The binder covers a surface made of an exposed β-strand, a nearby tryptophan, and the helices and loops on either side. This surface belongs to a bacterial 2'-5' RNA ligase family protein.

Target sequence: MPLHSLDLVFSPAHDAAIRERWDALERAGLPNLARHRGSSNAPHVTVLSAPRFEESVLQRARELFGTLLPCTLPVTGLVVLGRGPWVLAEALAVPAAVLTAVEDLRALQTDGPEESRPWVPHVTLAKRMDGPTVARALEVLGASPAPEILEVTALRRWNPELRETTVEAP

Starting minibinder, 71 residues: MRIEVFVRDPRRDVVWFFRKRGDGWDLRVEVYSRNTGRLLEEARVAVRDEDLSEFIDNAGSEEFTERVLRR

Predicted structure:
């Protein structure tokens, strides 16, 4: 069963900046998210994933992020995630208040795949890469600057069964 | 350029920190207890540019990680 998610999404300018990173990989013939189909395909930071969300978890998310958004997240470099094949992403720093909110939500939702591990905030650029492909992607992405910050404007819930998104905050 | 590789092993978390240094990379490998979050082991290794893809490709391997930790 595909997972529901709570995702942070960006201002139009910063959404476009990440899509340009996707496009750079596409122009180099490398894996990327630019051509991922679906109207919900947008750069984002996943806060929480689960088979479903209880309403109490959603209410808490609205309360926490209703006061925290909008916020700014620094981009700190690139991160590679998994065990092979790899996910390549922009790594983010988060303010202490945001980190605490995310950790609080993760403690409430115990049936997701990631809540037992520390949150690694990131914006995915590509998936299912081997090591040589990651190395080539690093050269491509290093040839142009990443955004220095990303402005987060909303918390969005993704429902994969209905293929729908819902703005949950602010 | 800095690259972090986060490996979610069933028994431990392993993080590889690569920092670009001239024509190579400084690598720091940190191993954390999955249950307590405590740092268990750390190693520092110089990595040549031509070897970077091998390190990333094998970062998920316990055997490879142990060889790096014992350098």

The binder's first strand pairs through backbone hydrogen bonds with target Leu78, Val80 and Gly82. Its first helix lies against target Trp86, Gly131 and Pro132. All structures and binding effects here are computed estimates that only experiments could confirm. Each mutant is made from the current lead, initially the starting binder, and compared with it.

## Mutant 1

What does M1H/R2V/D57T do to binding?

Result: Predicted binding is about unchanged, and the lead stays. Binder residue 1 loses its packing with target Leu138, while residues 2 and 57 lose hydrogen bonds to the backbones of target Leu78 and Gly131. These contacts may be dispensable, or offset by new hydrogen bonds from binder Arg8.

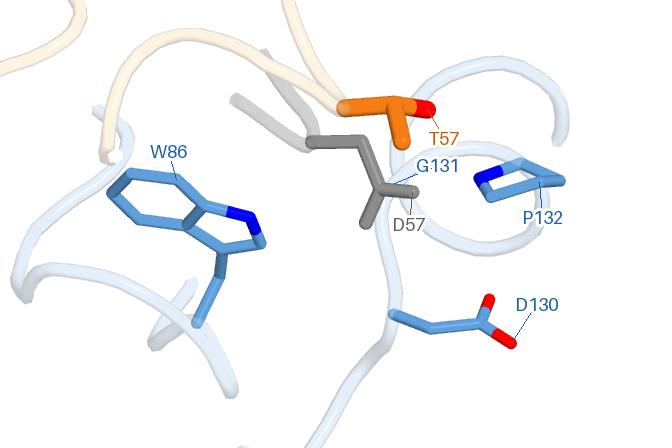
D57T beside target Trp86, Asp130, Gly131 and Pro132, with the old side chain gray, the new one orange and target residues blue. Dashes in these pictures mark polar contacts in a single prediction; the discussion ignores those that don't recur across predictions.

## Mutant 2

Does A59M retain less affinity than the current lead?

Result: No, it is predicted to retain about the same, and is not kept. Methionine rests against target Trp86 as alanine did, suggesting that this helix position has room for a longer nonpolar side chain.

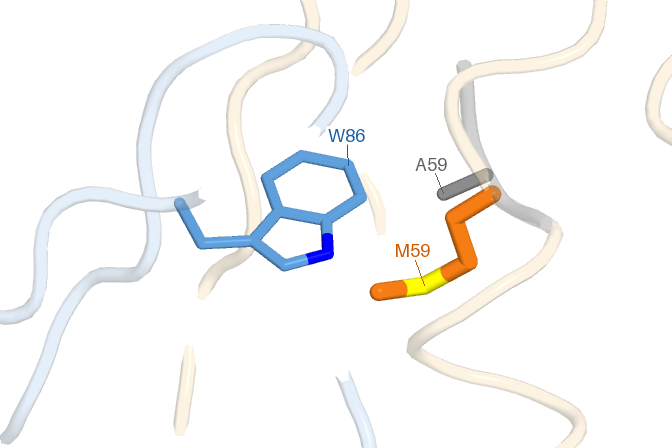
A59M beside target Trp86.

## Mutant 3

Does D57L improve binding?

Result: No, it is predicted to be roughly neutral, so Asp57 stays in the binder's helix. Leucine cannot hydrogen-bond to the backbone of target Gly131, but still touches it and reaches Pro132, apparently an even trade.

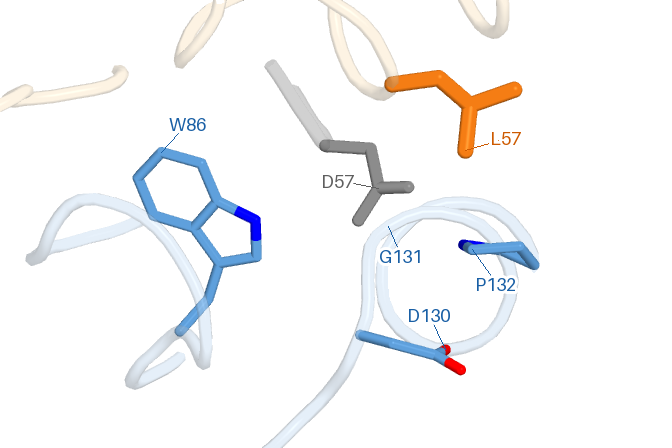
D57L near target Trp86, Gly131 and Pro132.

## Mutant 4

Does R8I/D13F/I56L gain or lose affinity compared with the current lead?

Result: It loses predicted affinity and is dropped. In the lead, binder Arg8 lies against target Arg117, binder Asp13 forms a salt bridge with that arginine, and binder Ile56 contacts target Trp86, Gly131 and Val134. The mutant cannot be placed reliably, so contacts do not reveal which change matters.

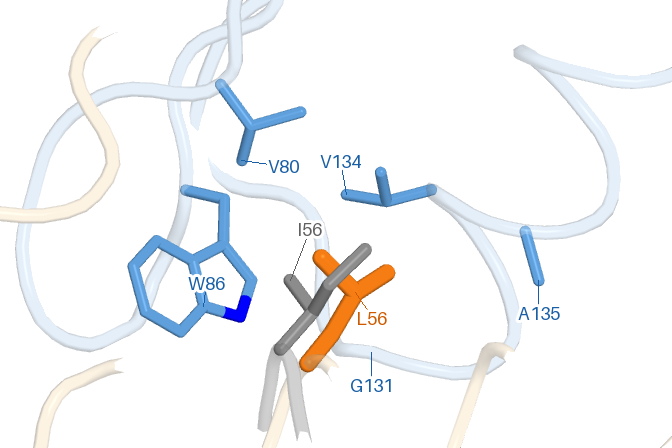
I56L among target Val80, Trp86, Gly131 and Val134.

## Mutant 5

How does M1F/L52F/G60N affect binding?

Result: Modelled binding stays about level, and the lead stands. Binder Phe1 keeps the contact with target Leu138, binder Phe52 meets target Ala135 and Leu138, and binder Asn60 hydrogen-bonds to the backbone of target Arg83. Losses elsewhere, including a strand hydrogen bond to target Leu78, may cancel these additions.

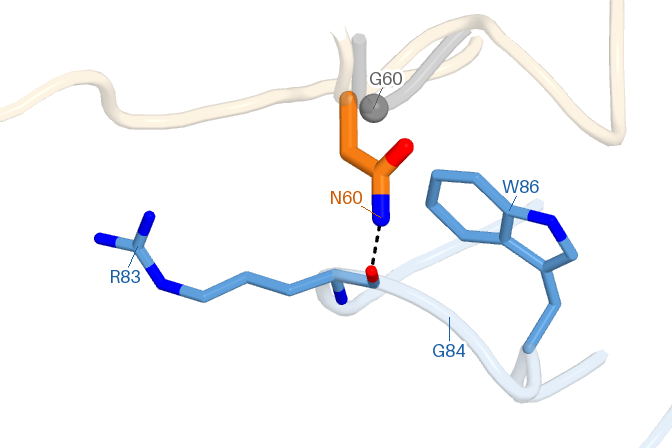
G60N near target Arg83, Gly84 and Trp86.

## Mutant 6

Does R8Y/S53N/G60E retain less affinity than the current lead?

Result: Yes, it is predicted to retain less, and is set aside. Binder Arg8 and Ser53 touch target Arg117 and Pro132 respectively in the lead, where binder Gly60 only grazes the surface. With no dependable model of the mutant complex, the cause remains open.

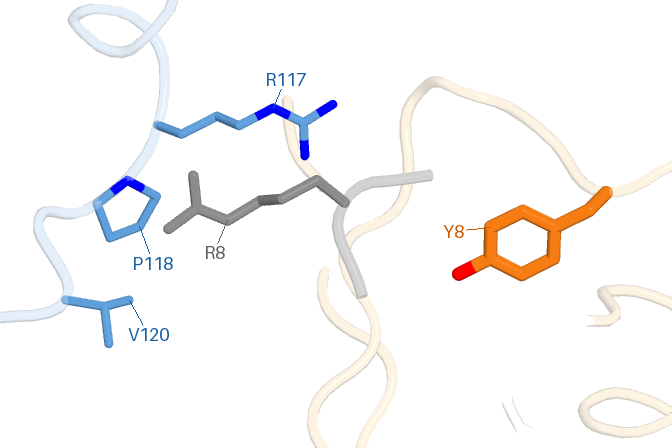
R8Y laid onto the earlier design's pose, near target Arg117, Pro118 and Val120.

## Mutant 7

Does D57E improve binding?

Result: No, the computed effect is roughly neutral, and the lead stays. The longer acid still touches target Gly131 but loses the hydrogen bond to its backbone, suggesting that this bond contributes little.

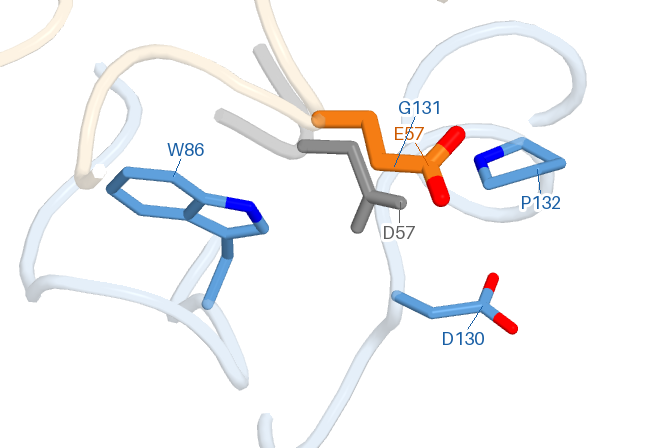
D57E near target Trp86, Gly131 and Pro132.

## Mutant 8

Does E4V gain or lose affinity?

Result: It gains greatly in predicted affinity and becomes the current lead. Binder residue 4 keeps the same backbone hydrogen bonds with target Leu78 and Val80, so contacts alone do not explain the gain. Valine favors β-strands and may steady the pairing, while also removing a charge beside a nonpolar stretch of the target.

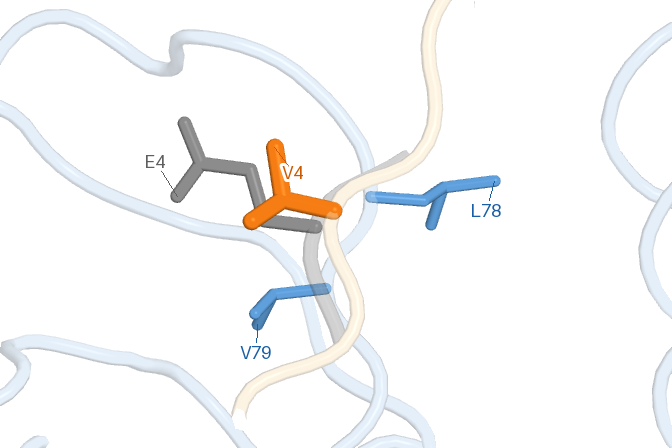
E4V beside target Leu78 and Val79.

## Mutant 9

What does V5Y/D13Q/A59E do to binding?

Result: It severely impairs predicted binding and is dropped. The binder shifts, and its Tyr5 loses the packing that valine had with target Val80 and Trp86. Binder Gln13 only brushes the region around target Arg117, while binder Glu59 puts a charge against target Trp86. Either bulk at 5 or charge at 59 could be responsible.

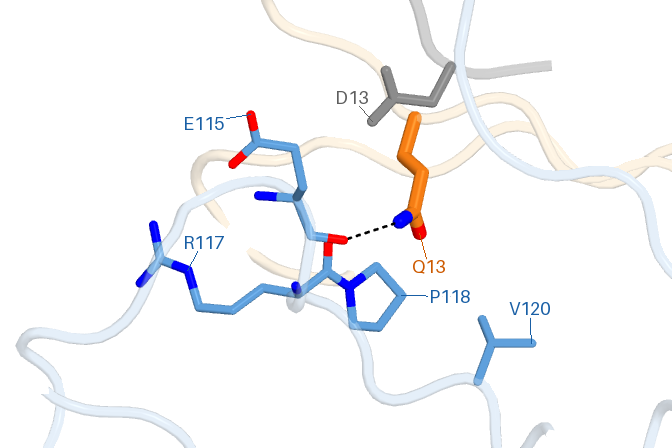
D13Q near target Glu115, Arg117, Pro118 and Val120, with the old binder laid onto the new pose.

## Mutant 10

Does R8L/D9L/G60L retain less affinity than the current lead?

Result: Yes, far less is predicted, so the lead stands. Binder residue 8 loses its backbone pairing with target Gly82, and binder Leu9 finds no lasting contact. In the shifted complex, binder Leu60 meets target Val80 and Trp86, while binder Val5 and Ile56 lose that tryptophan. Leucine may displace them, though no mutation is isolated here.

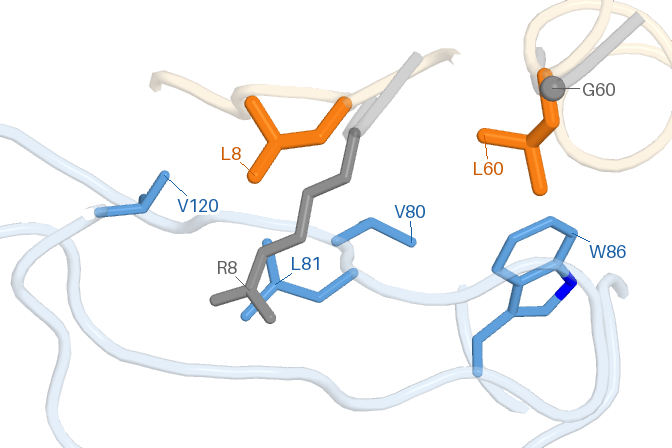
R8L/G60L with target Val80, Leu81, Trp86 and Val120, the old binder laid onto the new pose.

## Mutant 11

Does A59S improve binding?

Result: No, it makes predicted binding much worse and is not kept. Serine still touches target Trp86, so that contact alone does not explain the loss. Since methionine is tolerated in mutant 2, polarity is a likelier cause than size: a hydroxyl is costly to bury without a partner.

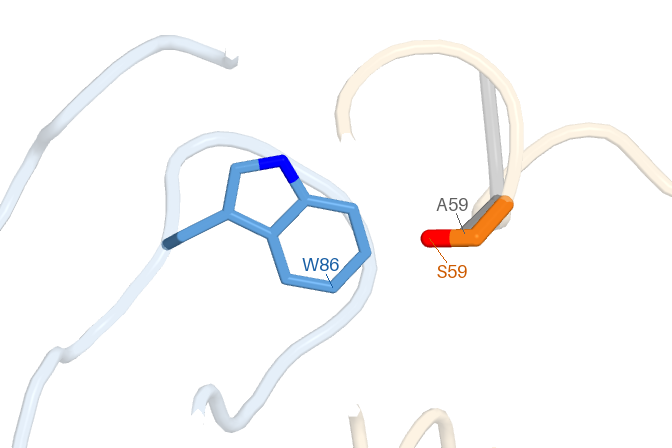
A59S beside target Trp86.

## Mutant 12

Does I3F gain or lose affinity compared with the current lead?

Result: It makes a large predicted gain and becomes the lead, with E4V retained. Isoleucine at this strand position contacts target Leu138, whereas phenylalanine reaches Leu78 as well. The ring probably fills nonpolar space between the target's strand and helix.

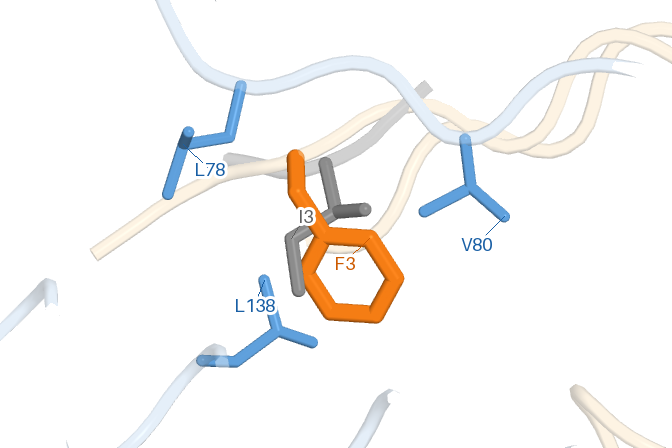
I3F among target Leu78, Val80 and Leu138.

## Mutant 13

What does V45L do to binding?

Result: It leaves predicted binding essentially unchanged and is not adopted. Neither side chain, on the binder's fourth strand, makes a persistent contact with the target.

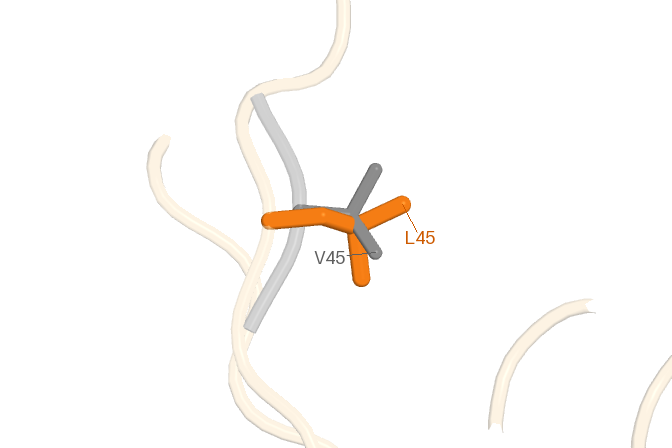
V45L, with no target residue close enough to draw.

## Mutant 14

Does S53A retain less affinity than the current lead?

Result: No, computed affinity is about the same, and the lead stays. Both side chains sit against target Pro132, so this helix position seems not to need a hydroxyl.

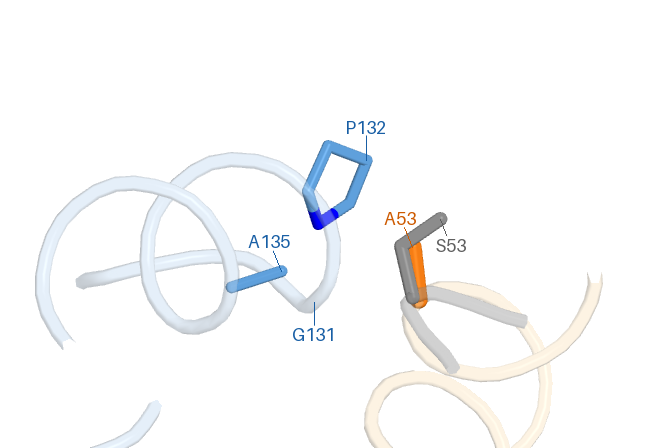
S53A near target Gly131, Pro132 and Ala135.

## Mutant 15

Does G60Q improve binding?

Result: No, it is roughly neutral in the prediction and is not kept. Glutamine lies against target Arg83 and Trp86, which glycine hardly reaches. Binder Phe6, however, loses its backbone hydrogen bond with target Gly82, perhaps offsetting the added packing.

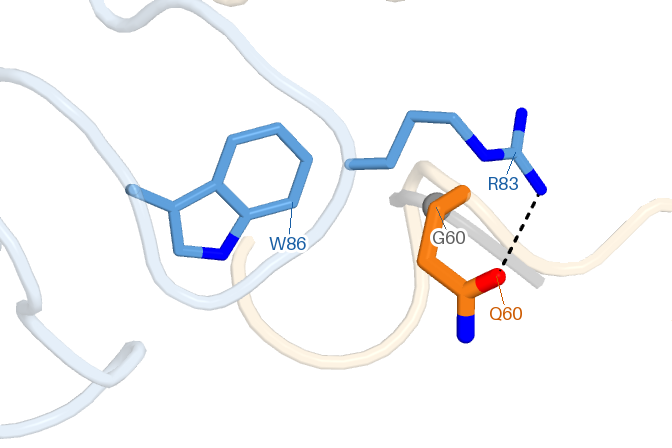
G60Q beside target Arg83 and Trp86.

## Mutant 16

Does F6R/R8G/L52F gain or lose affinity?

Result: Predicted affinity falls sharply, and the lead stands. The binder shifts, and its Arg6 touches target Arg83, giving up phenylalanine's packing with target Leu81 and Val120 and its backbone bonds to Val80 and Gly82. Binder Gly8 loses the hydrogen bond to target Pro118. Binder Phe52 meets target Ala135 and Leu138 as in the neutral mutant 5, so the strand mutations are the likelier cause.

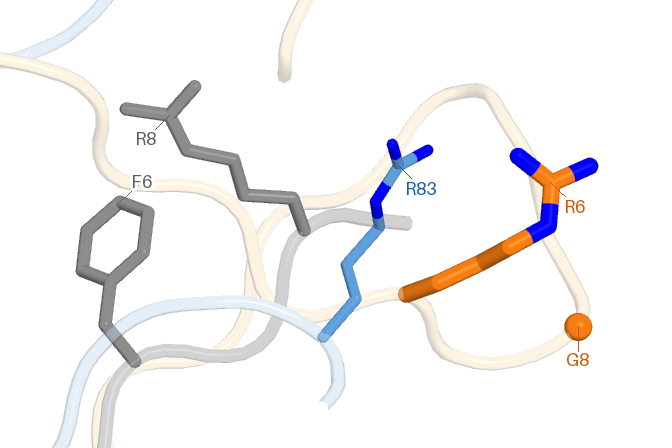
F6R/R8G near target Arg83, with the old binder laid onto the new pose.

## Mutant 17

How does D9F/L27V/S53A affect binding?

Result: It enhances predicted binding, and all three mutations enter the lead. Binder residue 9 exchanges a salt bridge with target Arg83 for packing, plausibly because aromatic rings pair well with arginine. Binder residue 27 remains out of contact, and residue 53 still touches target Pro132. Binder Val7 and Arg8 also gain contacts with target Arg83. S53A alone is neutral, and the contacts point toward D9F, but its effect cannot be separated from the others.

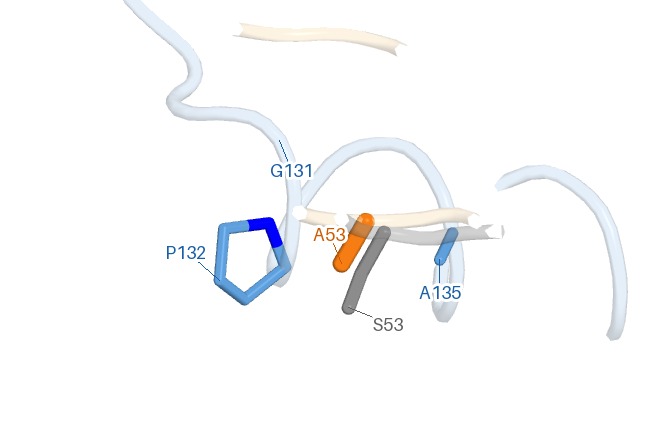
S53A beside target Gly131, Pro132 and Ala135.

## Mutant 18

Does F6H/V7E/I56E retain less affinity than the current lead?

Result: Yes, it is predicted to retain far less, and is dropped. In the lead, binder Phe6 covers target Leu81 and Val120, while binder Val7 and Ile56 touch target Trp86. The mutant's placement is too uncertain to give contacts, but polar and charged groups probably suit these nonpolar surfaces poorly.

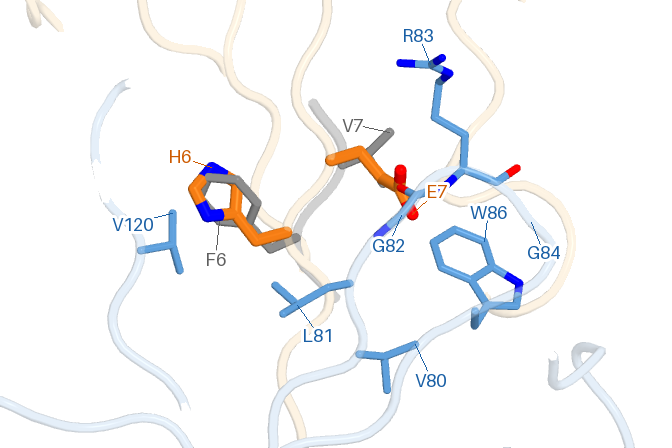
F6H/V7E laid onto the earlier design's pose, near target Leu81, Arg83, Trp86 and Val120.

## The resulting design

The best design is mutant 17, which carries I3F/E4V/D9F/L27V/S53A. It is predicted to bind far better than the start, with a confidently modelled interface.

Final sequence: MRFVVFVRFPRRDVVWFFRKRGDGWDVRVEVYSRNTGRLLEEARVAVRDEDLAEFIDNAGSEEFTERVLRR

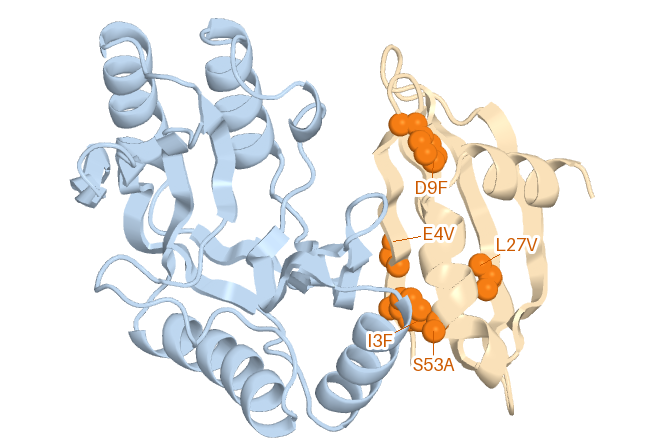
The final complex, with the target pale blue, the binder pale orange and side chains that differ from the start as orange spheres.

The predictions favor a largely nonpolar binder strand paired with target Leu78, Val80 and Gly82. The clearest gains come from valine at binder position 4 and phenylalanine at 3, which bridges target Leu78 and Leu138. Combined mutations suggest, less directly, keeping binder Phe6 against target Leu81 and Val120, and binder Val5, Val7 and Ile56 around target Trp86. They also support an aromatic residue at binder position 9, beside target Arg83, and arginine at 8, which bonds to the backbone of target Glu115, Arg117 and Pro118.

Binder position 59 appears to need a nonpolar side chain, while positions 45, 53, 57 and 60 accept the single substitutions tried without predicted benefit. The changes to avoid are polar groups at 59, charges in place of the nonpolar residues around target Trp86, and substitutions that pull the binder's first strand out of its pairing.